Target, a methyltransferase domain-containing protein from Pseudomonadota: MGKGQEFLESIYALDGDGDVRPFYDGAAGDYDEILLAQVGYVSPTVCAHITARFVSDREAVLIDLGCGTGLAGEALTALGYKNIDGVDFSTRMLAVANTRNCYGKLSIADLNAGTGIPENSYAAAVSIGVFGQHVLPAALDEAIRIVEPGGILCFSINERAFDDLGFRDKIDALSAEGSATCLSLTREPYHVNEHIDGWVCVLRVGQALRGR

Starting design, a 93-residue minibinder: MSILLVKLLPFLEYLQAFFEPMKNVNLSNIDENAEEIKEAIKKLVAEKISEVAKDMAKDLKKTLEEAIEKGEEISSSQKEIVKAITEAILEKQ

Modelled complex:
């Protein structure tokens, strides 16, 4: 069994209520090689291009929620975005992300526990490959909170988890409430060498319902 | 690690997801495999090209053009692959 397939099986075997931080800390050294070379992980590039359709101002202040080793920050920088912050719960992942020299500020945060970031701090957020068994639909509320009204949240999730974990229902509820409007929901390649697709969702943050 | 290569590799991997001629192409050494890559790209048909793929191709074209204007050194293999992409995705429209 190759490292890529073994890595994906380890991720998908993780218990939804277990602490996954030790797993990602242990994986940080090999993460890029395994994902890029062995599993064909393309979601950072795909999401960066989709985000660019909705965030035309390359001076906009962005945040990469769950940045890992910084693949999304690298992809966004390649498209000309100049003001990107990142957060992740793993200090080892953040150490690797720092080596890419594409982030302004890198900080420890757990999206499940609240980031500590003031509301309405960013013009847009990306959260790529973060949502799933360990970052459930409720965490979208924190991502929305820190984005300015009228701003953009772009996130990806593997295809099976999207429906199985209730993300479709959450997106529908956010739209019905006026908390966020779904601007785009497309099925895109995710892990090419494993023939896994994902969903990429772009939400526009609505009026500050959290101020009601 | 040129900016062109940073953009080109993910695009080729993206094509491998849905385009059968690209599926088994070896991307580990673009220069050595350039002819195989170009021949696969020539088989693309416009009706099967996603909007994301078009966005990526436009950006690759712009990146190549800018690098040439600046006199940056770009392998002939990478130039030829990007030109094949441009022809297949943007010009066969």
């Amino acid at each position: 069994m190759g490292k890529g397939q073994e890595f994906l099986e380890s991720i998908y075997a993780l218990d939804g209520d277990g602490d996954v931080r030790p797993f990602y800390d242990g994986a940080a050294g090999d993460y890029d090689e395994i994902l890029l070379a062995q599993v064909g992980y393309v979601s950072p590039t795909v999401c960066a291009h989709i985000t660019a359709r909705f965030v035309s101002d390359r001076e906009a202040v962005l945040i990469d929620l769950g940045c890992g080793t910084g693949l999304a920050g690298e992809a966004l920088t390649a498209l000309g975005y100049k003001n990107i912050d990142g957060v992740d719960f793993s200090t080892r992942m953040l150490a690797v992300a720092n080596t890419r020299n594409c982030y302004g500020k890198l900080s420890i945060a757990d999206l499940n526990a609240g980031t500590g970031i003031p509301e309405n701090s960013y013009a847009a957020a990306v959260s790529i490959g973060v949502f799933g068994q360990h970052v459930l639909p409720a965490a979208l509320d924190e991502a929305i909170r820190i984005v300015e009204p009228g701003g953009i949240l772009c996130f990806s999730i593997n295809e099976r988890a999207f429906d199985d974990l209730g993300f479709r229902d959450k997106i529908d509820a956010l739209s019905a409430e006026g908390s966020a409007t779904c601007l785009s929901l497309t099925r895109e390649p995710y892990h090419v060498n494993e023939h896994i697709d994902g969903w990429v969702c772009v939400l526009r943050v609505g009026q500050a319902l959290r101020g009601r | 690690m040129s900016i062109l290569l940073v953009k080109l590799l993910p695009f080729l991997e993206y094509l491998q997801a849905f385009f059968e001629p690209m599926k088994n192409v070896n991307l580990s050494n673009i220069d050595e495999n350039a002819e195989e890559i170009k021949e696969a790209i020539k088989k693309l048909v416009a009706e099967k090209i996603s909007e994301v793929a078009k966005d990526m191709a436009k950006d690759l074209k712009k990146t190549l053009e800018e690098a040439i204007e600046k006199g940056e050194e770009i392998s002939s293999s990478q130039k030829e692959i990007v030109k094949a992409i441009t022809e297949a995705i943007l010009e066969k429209q």

The site is a largely helical surface of the target. Binder helix 1 runs past target A78, T45 and V46 to E188, P189 and V192, while helix 3 lies against target T45, V46, H49, I50 and R53. All structures are modeled, and every effect on binding comes from computation rather than experiment.

Each variant is built on the baseline, the best design so far, and its substitutions carry forward only if it improves on that design.

## Variant 1

Q16L, K23A, V52L and D55N: predicted binding deteriorates sharply versus the baseline. The variant cannot be placed reliably on the target. In the starting design, binder Q16 and K23 only graze the target, but V52 packs against target V46 and I50, and D55 forms a salt bridge with target R53. Leucine may crowd the packing and asparagine removes the charge, though neither effect is isolated.

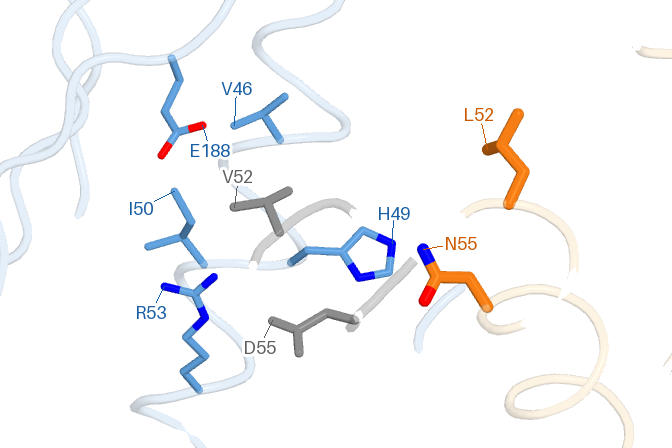
V52L and D55N laid onto the earlier pose near target V46, H49, I50 and R53, with old side chains gray, new ones orange and target residues blue. Each close-up shows one of several predicted models, with close polar atoms joined by dashes; the text follows the consensus of the predictions, so the two can differ.

## Variant 2

Modeling suggests that with Q16E, E51K, D55E and D59P the binder loses much of its affinity. No dependable pose emerges. D55E keeps its charge but lengthens the side chain, and E51K puts a positive charge near target R53. Proline replaces an aspartate resting on target H49 and could also distort helix 3.

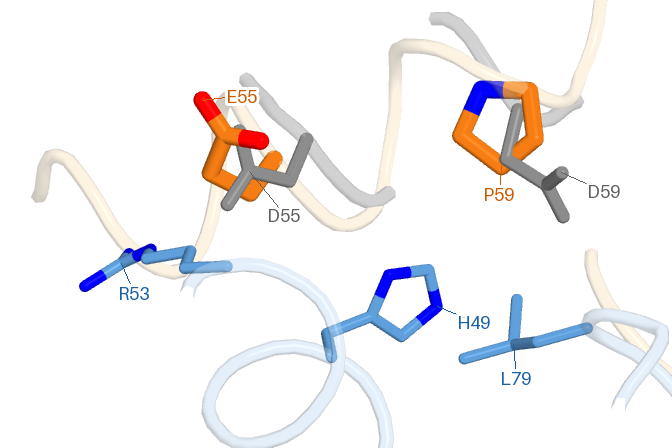
D55E and D59P laid onto the earlier pose beside target H49, R53 and L79.

## Variant 3

Applied together, P10Y and E51W are predicted to be highly detrimental to binding. Binder P10 sits against target T45, while E51 just brushes target R53. With large aromatic rings at both positions, the binder's placement becomes uncertain. Crowding at the compact proline contact is one plausible cause.

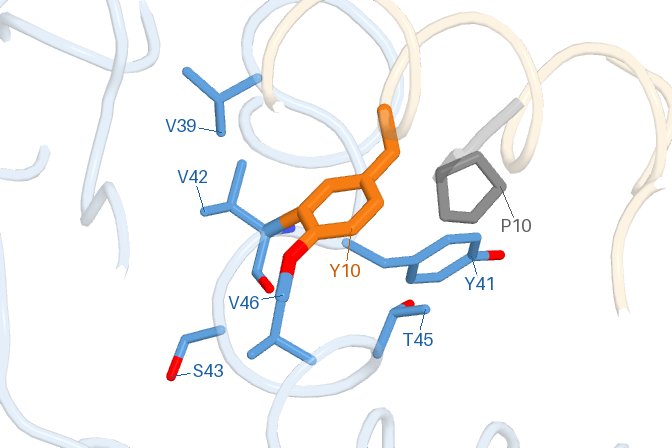
P10Y among target Y41, V42, S43, T45 and V46.

## Variant 4

The pair A17L and D55N appears strongly unfavorable to predicted binding. Binder A17 fits against target P189 and V192, where a branched leucine may be awkward, and asparagine cannot keep the salt bridge to target R53. The model settles on no clear pose, and either substitution could be responsible.

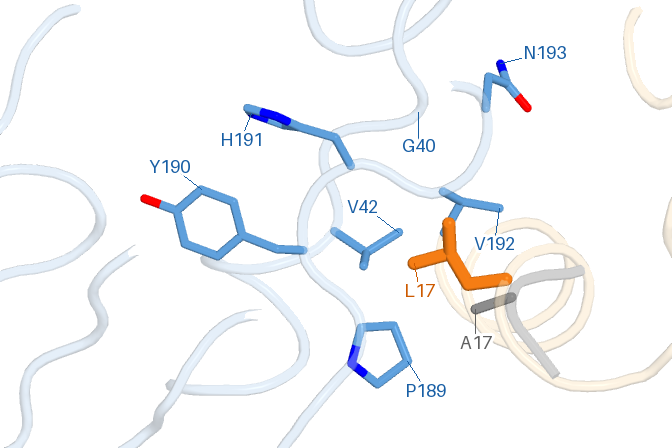
A17L laid onto the earlier pose near target G40, V42, P189 and V192.

## Variant 5

A17H: predicted binding improves over the baseline. Where alanine touches target P189 and V192, histidine keeps P189, reaches target H195 and hydrogen-bonds to target D197. Binder E13 also comes to rest on target V42. A flat, polar ring seems to suit this spot by combining packing with hydrogen bonding. This variant becomes the baseline.

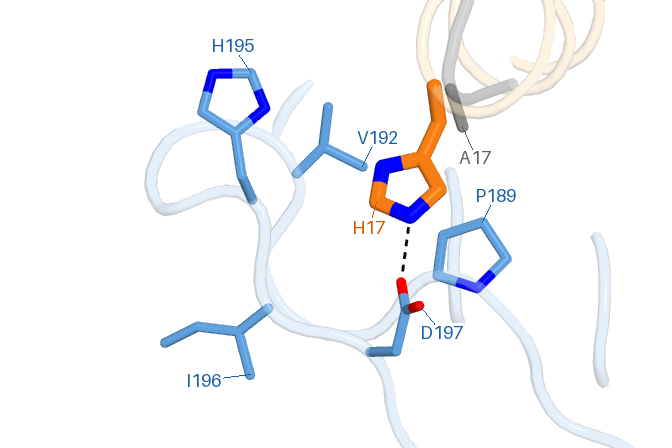
A17H with target P189, V192, H195, I196 and D197.

## Variant 6

Modeling suggests that D55Y costs the binder much of its affinity. This substitution alone leaves it without a reliable pose. A short, negative side chain paired with target R53 gives way to a bulky, neutral ring, so the lost salt bridge, the added size or both probably account for the result.

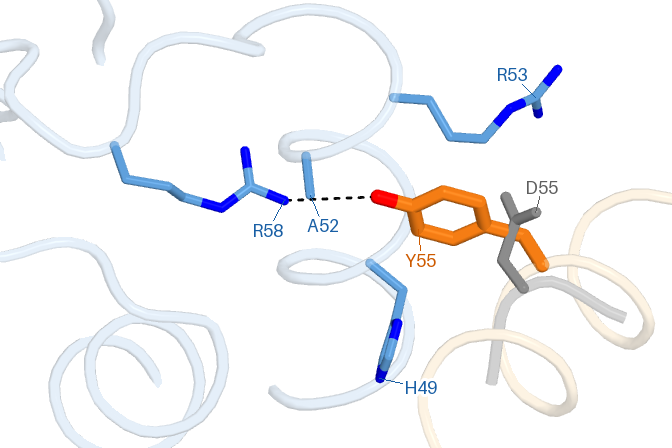
D55Y beside target H49, A52, R53 and R58.

## Variant 7

Applied to the baseline, Q16K and F18K are predicted to benefit binding. Binder position 16 has no lasting contact before or after. K18 leans on target P189 as phenylalanine did, and binder H17 adds a contact with target V192. Lysine's hydrocarbon stem can pack while its charge may complement nearby target E188, although the contacts do not establish this as the cause. Both lysines join the baseline.

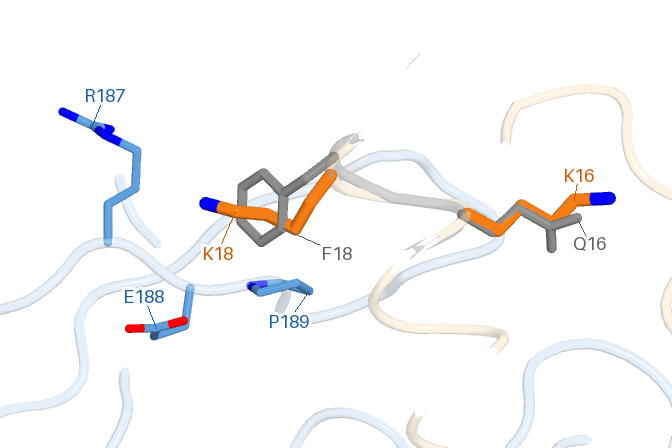
F18K and Q16K, with target R187, E188 and P189.

## Variant 8

Y14E, placed in the baseline, seems very unfavorable to predicted binding. The binder's tyrosine covers a nonpolar patch formed by target V42, V46 and P189, and with glutamate no convincing pose remains. The likely reason is that a broad ring is traded for a charge, which suits neither the patch nor neighboring target E188.

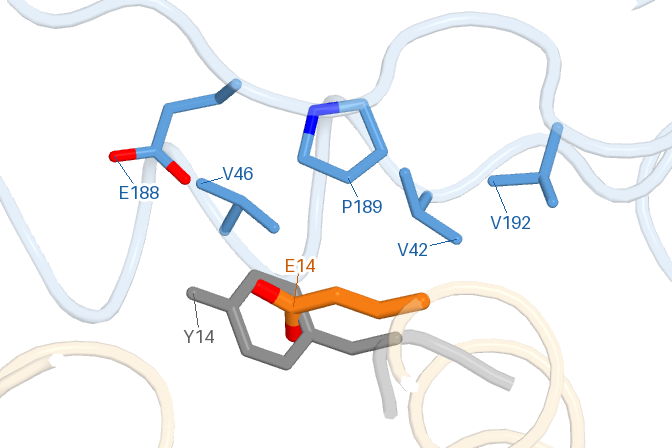
Y14E facing target V42, V46, E188, P189 and V192.

## Variant 9

D55G and D59Q: predicted binding falls far below the baseline. The variant has no well-defined position on the target. It loses the aspartate paired with target R53 and the one lying on target H49. Helix 3 thus becomes less acidic, and glycine may loosen it as well.

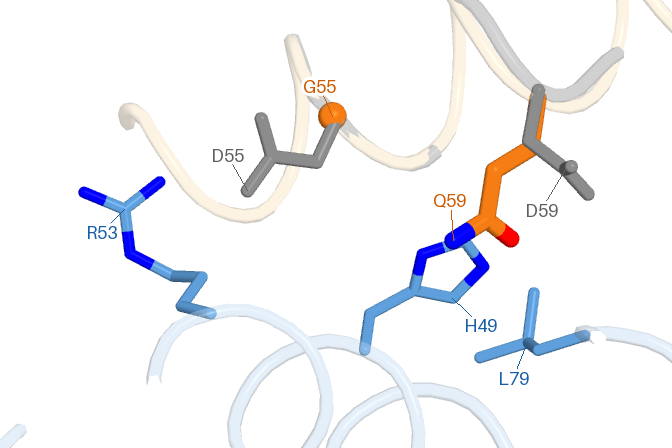
D59Q and D55G laid onto the earlier pose near target H49, R53 and L79.

## Variant 10

In the model, E13H, E51M, V52W and D59E take away much of the binder's affinity. The pose becomes unreliable. The replaced residues meet target V42 (binder E13), R53 (E51, faintly), V46 and I50 (V52), and H49 (D59). Fitting tryptophan into a valine's space is an obvious strain, but the other substitutions may contribute.

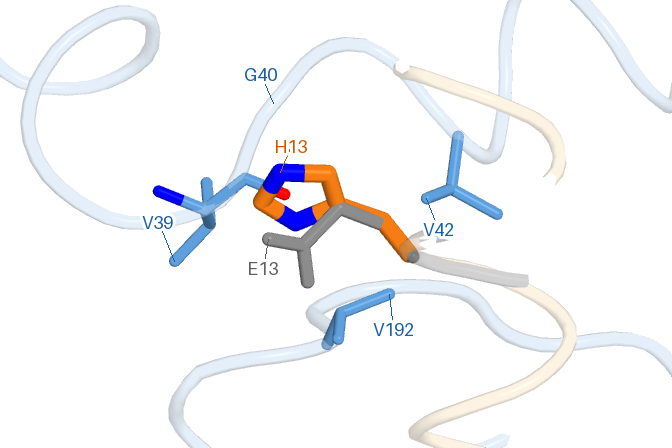
E13H laid onto the earlier pose near target V39, G40, V42 and V192.

## Variant 11

Together, H17K and D55N are predicted to be severely detrimental to binding. The binder adopts a different pose. Instead of histidine's contacts with target P189, V192, H195 and D197, K17 forms salt bridges with target D32 and E74, close to the like charge of target R100. Binder N55 has no stable partner. The new salt bridges apparently do not make up for the original interface.

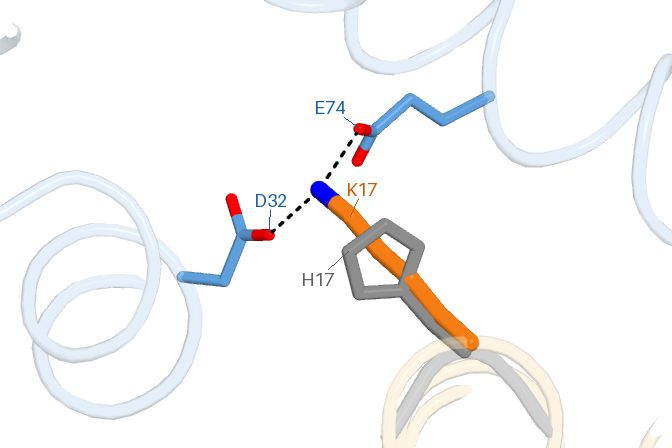
H17K with target D32 and E74, the old binder laid onto the new pose.

## Variant 12

The combination of V6S, E13L, H17G and V52T appears favorable to predicted binding. Binder L13 extends glutamate's contact with target V42 to L36 and G40, a good match for a nonpolar side chain. G17 gives up histidine's hydrogen bond and only skims target P189 and V192. T52 exchanges packing on target V46 and I50 for a hydrogen bond to target R53. Position 6 stays clear of the interface.

Helix 1 also adjusts: P10 meets target L36, K16 meets target V192, and Y14 regains a hydrogen bond to target E188 seen in the starting design. Meanwhile, I3 leaves target A78 and Y14 leaves target V42. Broader nonpolar packing may explain the gain, but no single substitution can be credited. All four enter the baseline.

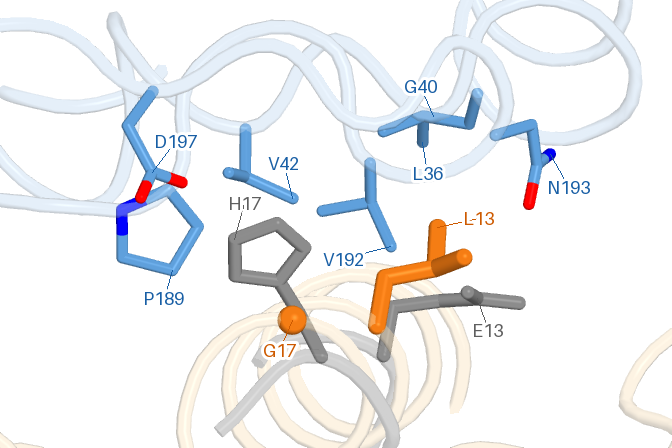
E13L and H17G near target L36, G40, V42, P189, V192 and D197.

## Variant 13

T86I: predicted binding holds steady versus the baseline. Neither threonine nor isoleucine at this position in binder helix 4 engages the target, so the added hydrophobicity presumably has nothing to act on. The substitution is not kept.

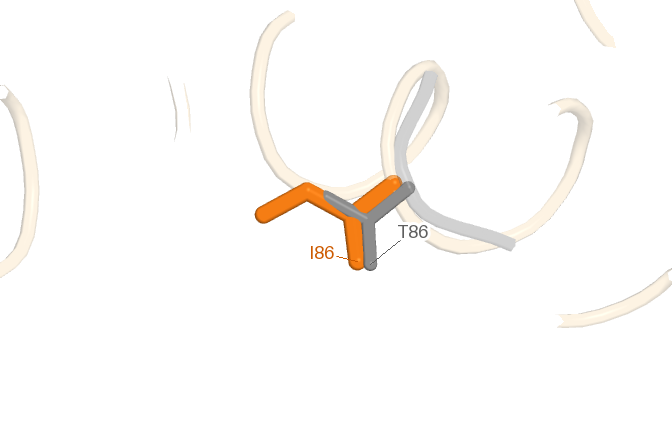
T86I, with no target residue close enough to draw.

## Variant 14

Modeling suggests that with A46K the binder retains about the same affinity. This binder loop position is out of contact either way. Elsewhere, binder T52 picks up target I50 while K7 loses its hydrogen bond to the backbone of target A78, changes that may offset each other. The baseline stands.

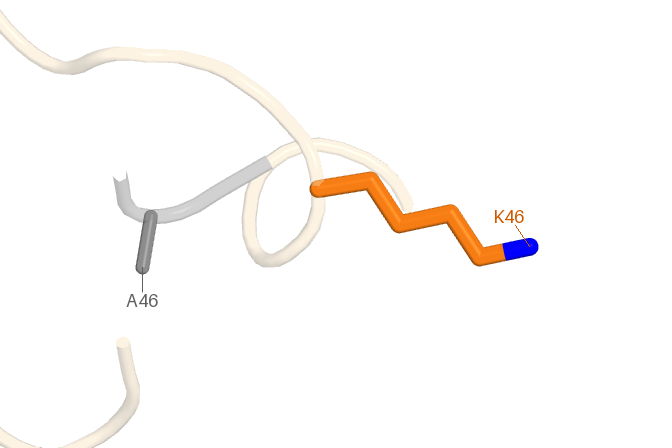
A46K, the old binder laid onto the new pose, with no target residue near enough to show.

## Variant 15

Applied to this binder, V45K is predicted to be neutral for binding. Neither the valine nor the lysine in this loop makes a sustained contact, so the new charge probably has no partner on the target. It is not carried forward.

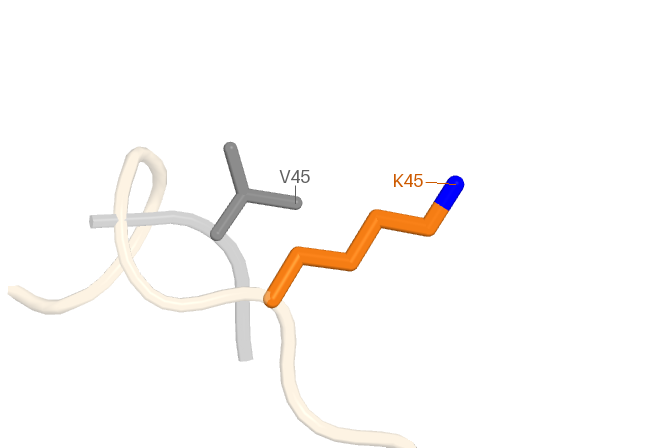
V45K, with no target residue within drawing range.

## Variant 16

It seems that K7F, L13G, E51T and D55N are very unfavorable to predicted binding. Binder F7 packs on target A75 and A78 but lacks lysine's hydrogen bond to the A78 backbone. G13 gives up leucine's packing on target L36, G40 and V42, and merely grazes V42 and V192. T51 loses touch with target R53, and N55 trades the salt bridge for glancing contacts with target H49 and R53. Both helices lose interactions, so the cause may be shared.

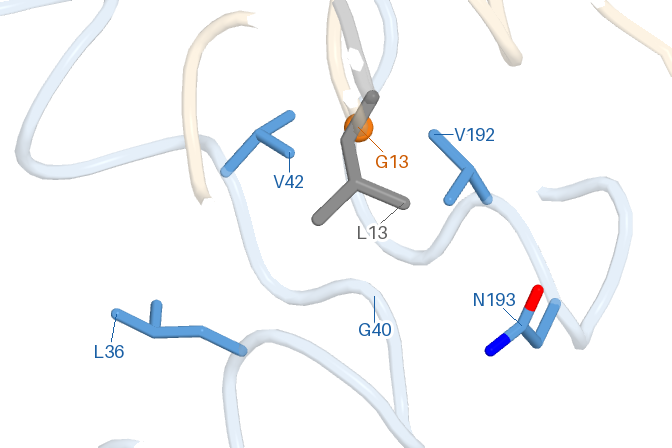
L13G opposite target L36, G40, V42, V192 and N193.

## Variant 17

M56V: predicted binding deteriorates sharply versus the baseline. Valine still touches target H49, as methionine does, but helix 1 loses the hydrogen bonds from K7 to target A78 and from Y14 to target E188, along with P10's packing on target T45. The long, flexible methionine may help seat both helices in a way that a short, branched side chain cannot.

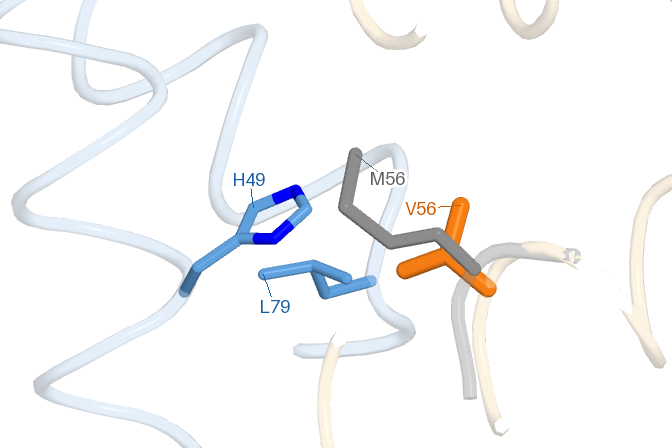
M56V near target H49 and L79, the old binder laid onto the new pose.

## Variant 18

Modeling suggests that with L9I, Y14K, G17L and M56E the binder loses much of its affinity. No trustworthy pose is found. Charges replace binder Y14, which covers target V46 and P189, and M56, which rests on target H49. Both are already known to be sensitive in the model. The variant also reshapes the contact with target L36 at binder position 9 and adds bulk at 17.

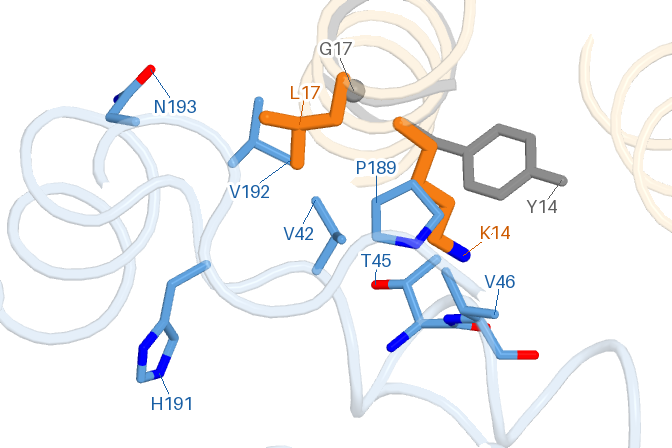
G17L and Y14K laid onto the earlier pose near target V42, V46, P189 and V192.

## What the target favors

The best design is variant 12, which carries V6S, E13L, Q16K, A17G, F18K and V52T relative to the start. It is predicted to bind far better than the starting design, with a confidently modeled interface.

Final sequence: MSILLSKLLPFLLYLKGKFEPMKNVNLSNIDENAEEIKEAIKKLVAEKISETAKDMAKDLKKTLEEAIEKGEEISSSQKEIVKAITEAILEKQ

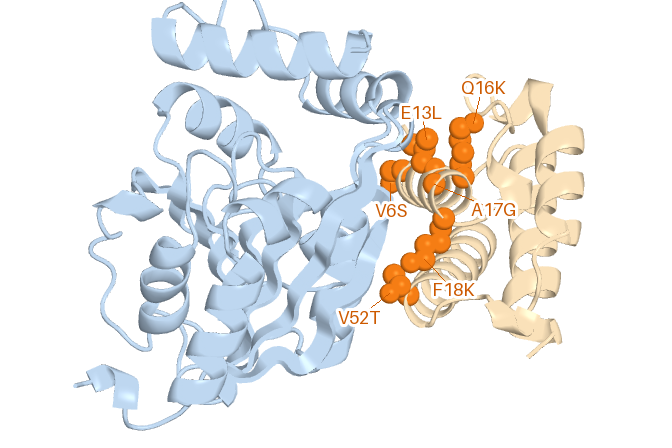
The final complex, with the target pale blue, the binder pale orange and side chains that differ from the start as orange spheres.

On binder helix 1, the predictions favor nonpolar side chains at L9, P10 and L13 over the target's L36, G40, V42 and T45 surface. Y14 supplies a ring for target V46 and P189 and a hydrogen bond to E188. Lysines flank this stretch: K7 hydrogen-bonds to the backbone of target A78, and K16 packs on target V192. In the final model, K18 packs on target P189, pairs with E188 and hydrogen-bonds to the R187 backbone. Position 17 accommodates alanine, histidine or, in the final context, glycine.

On helix 3, they favor acidic and polar groups around target R53, with D55 forming the salt bridge, T52 a hydrogen bond and E51 a packing contact. M56 and D59 lie against target H49.

The predictions argue most directly against an acid at binder position 14, a short branched residue at 56 and a bulky neutral one at 55. Every variant that replaces D55 fares far worse, though only D55Y tests that position alone. Large aromatics at 10 or 52, leucine at 17 and proline at 59 are suspect, but appear only alongside other substitutions. The substitutions at binder positions 45, 46 and 86, away from the interface, offer no predicted gain.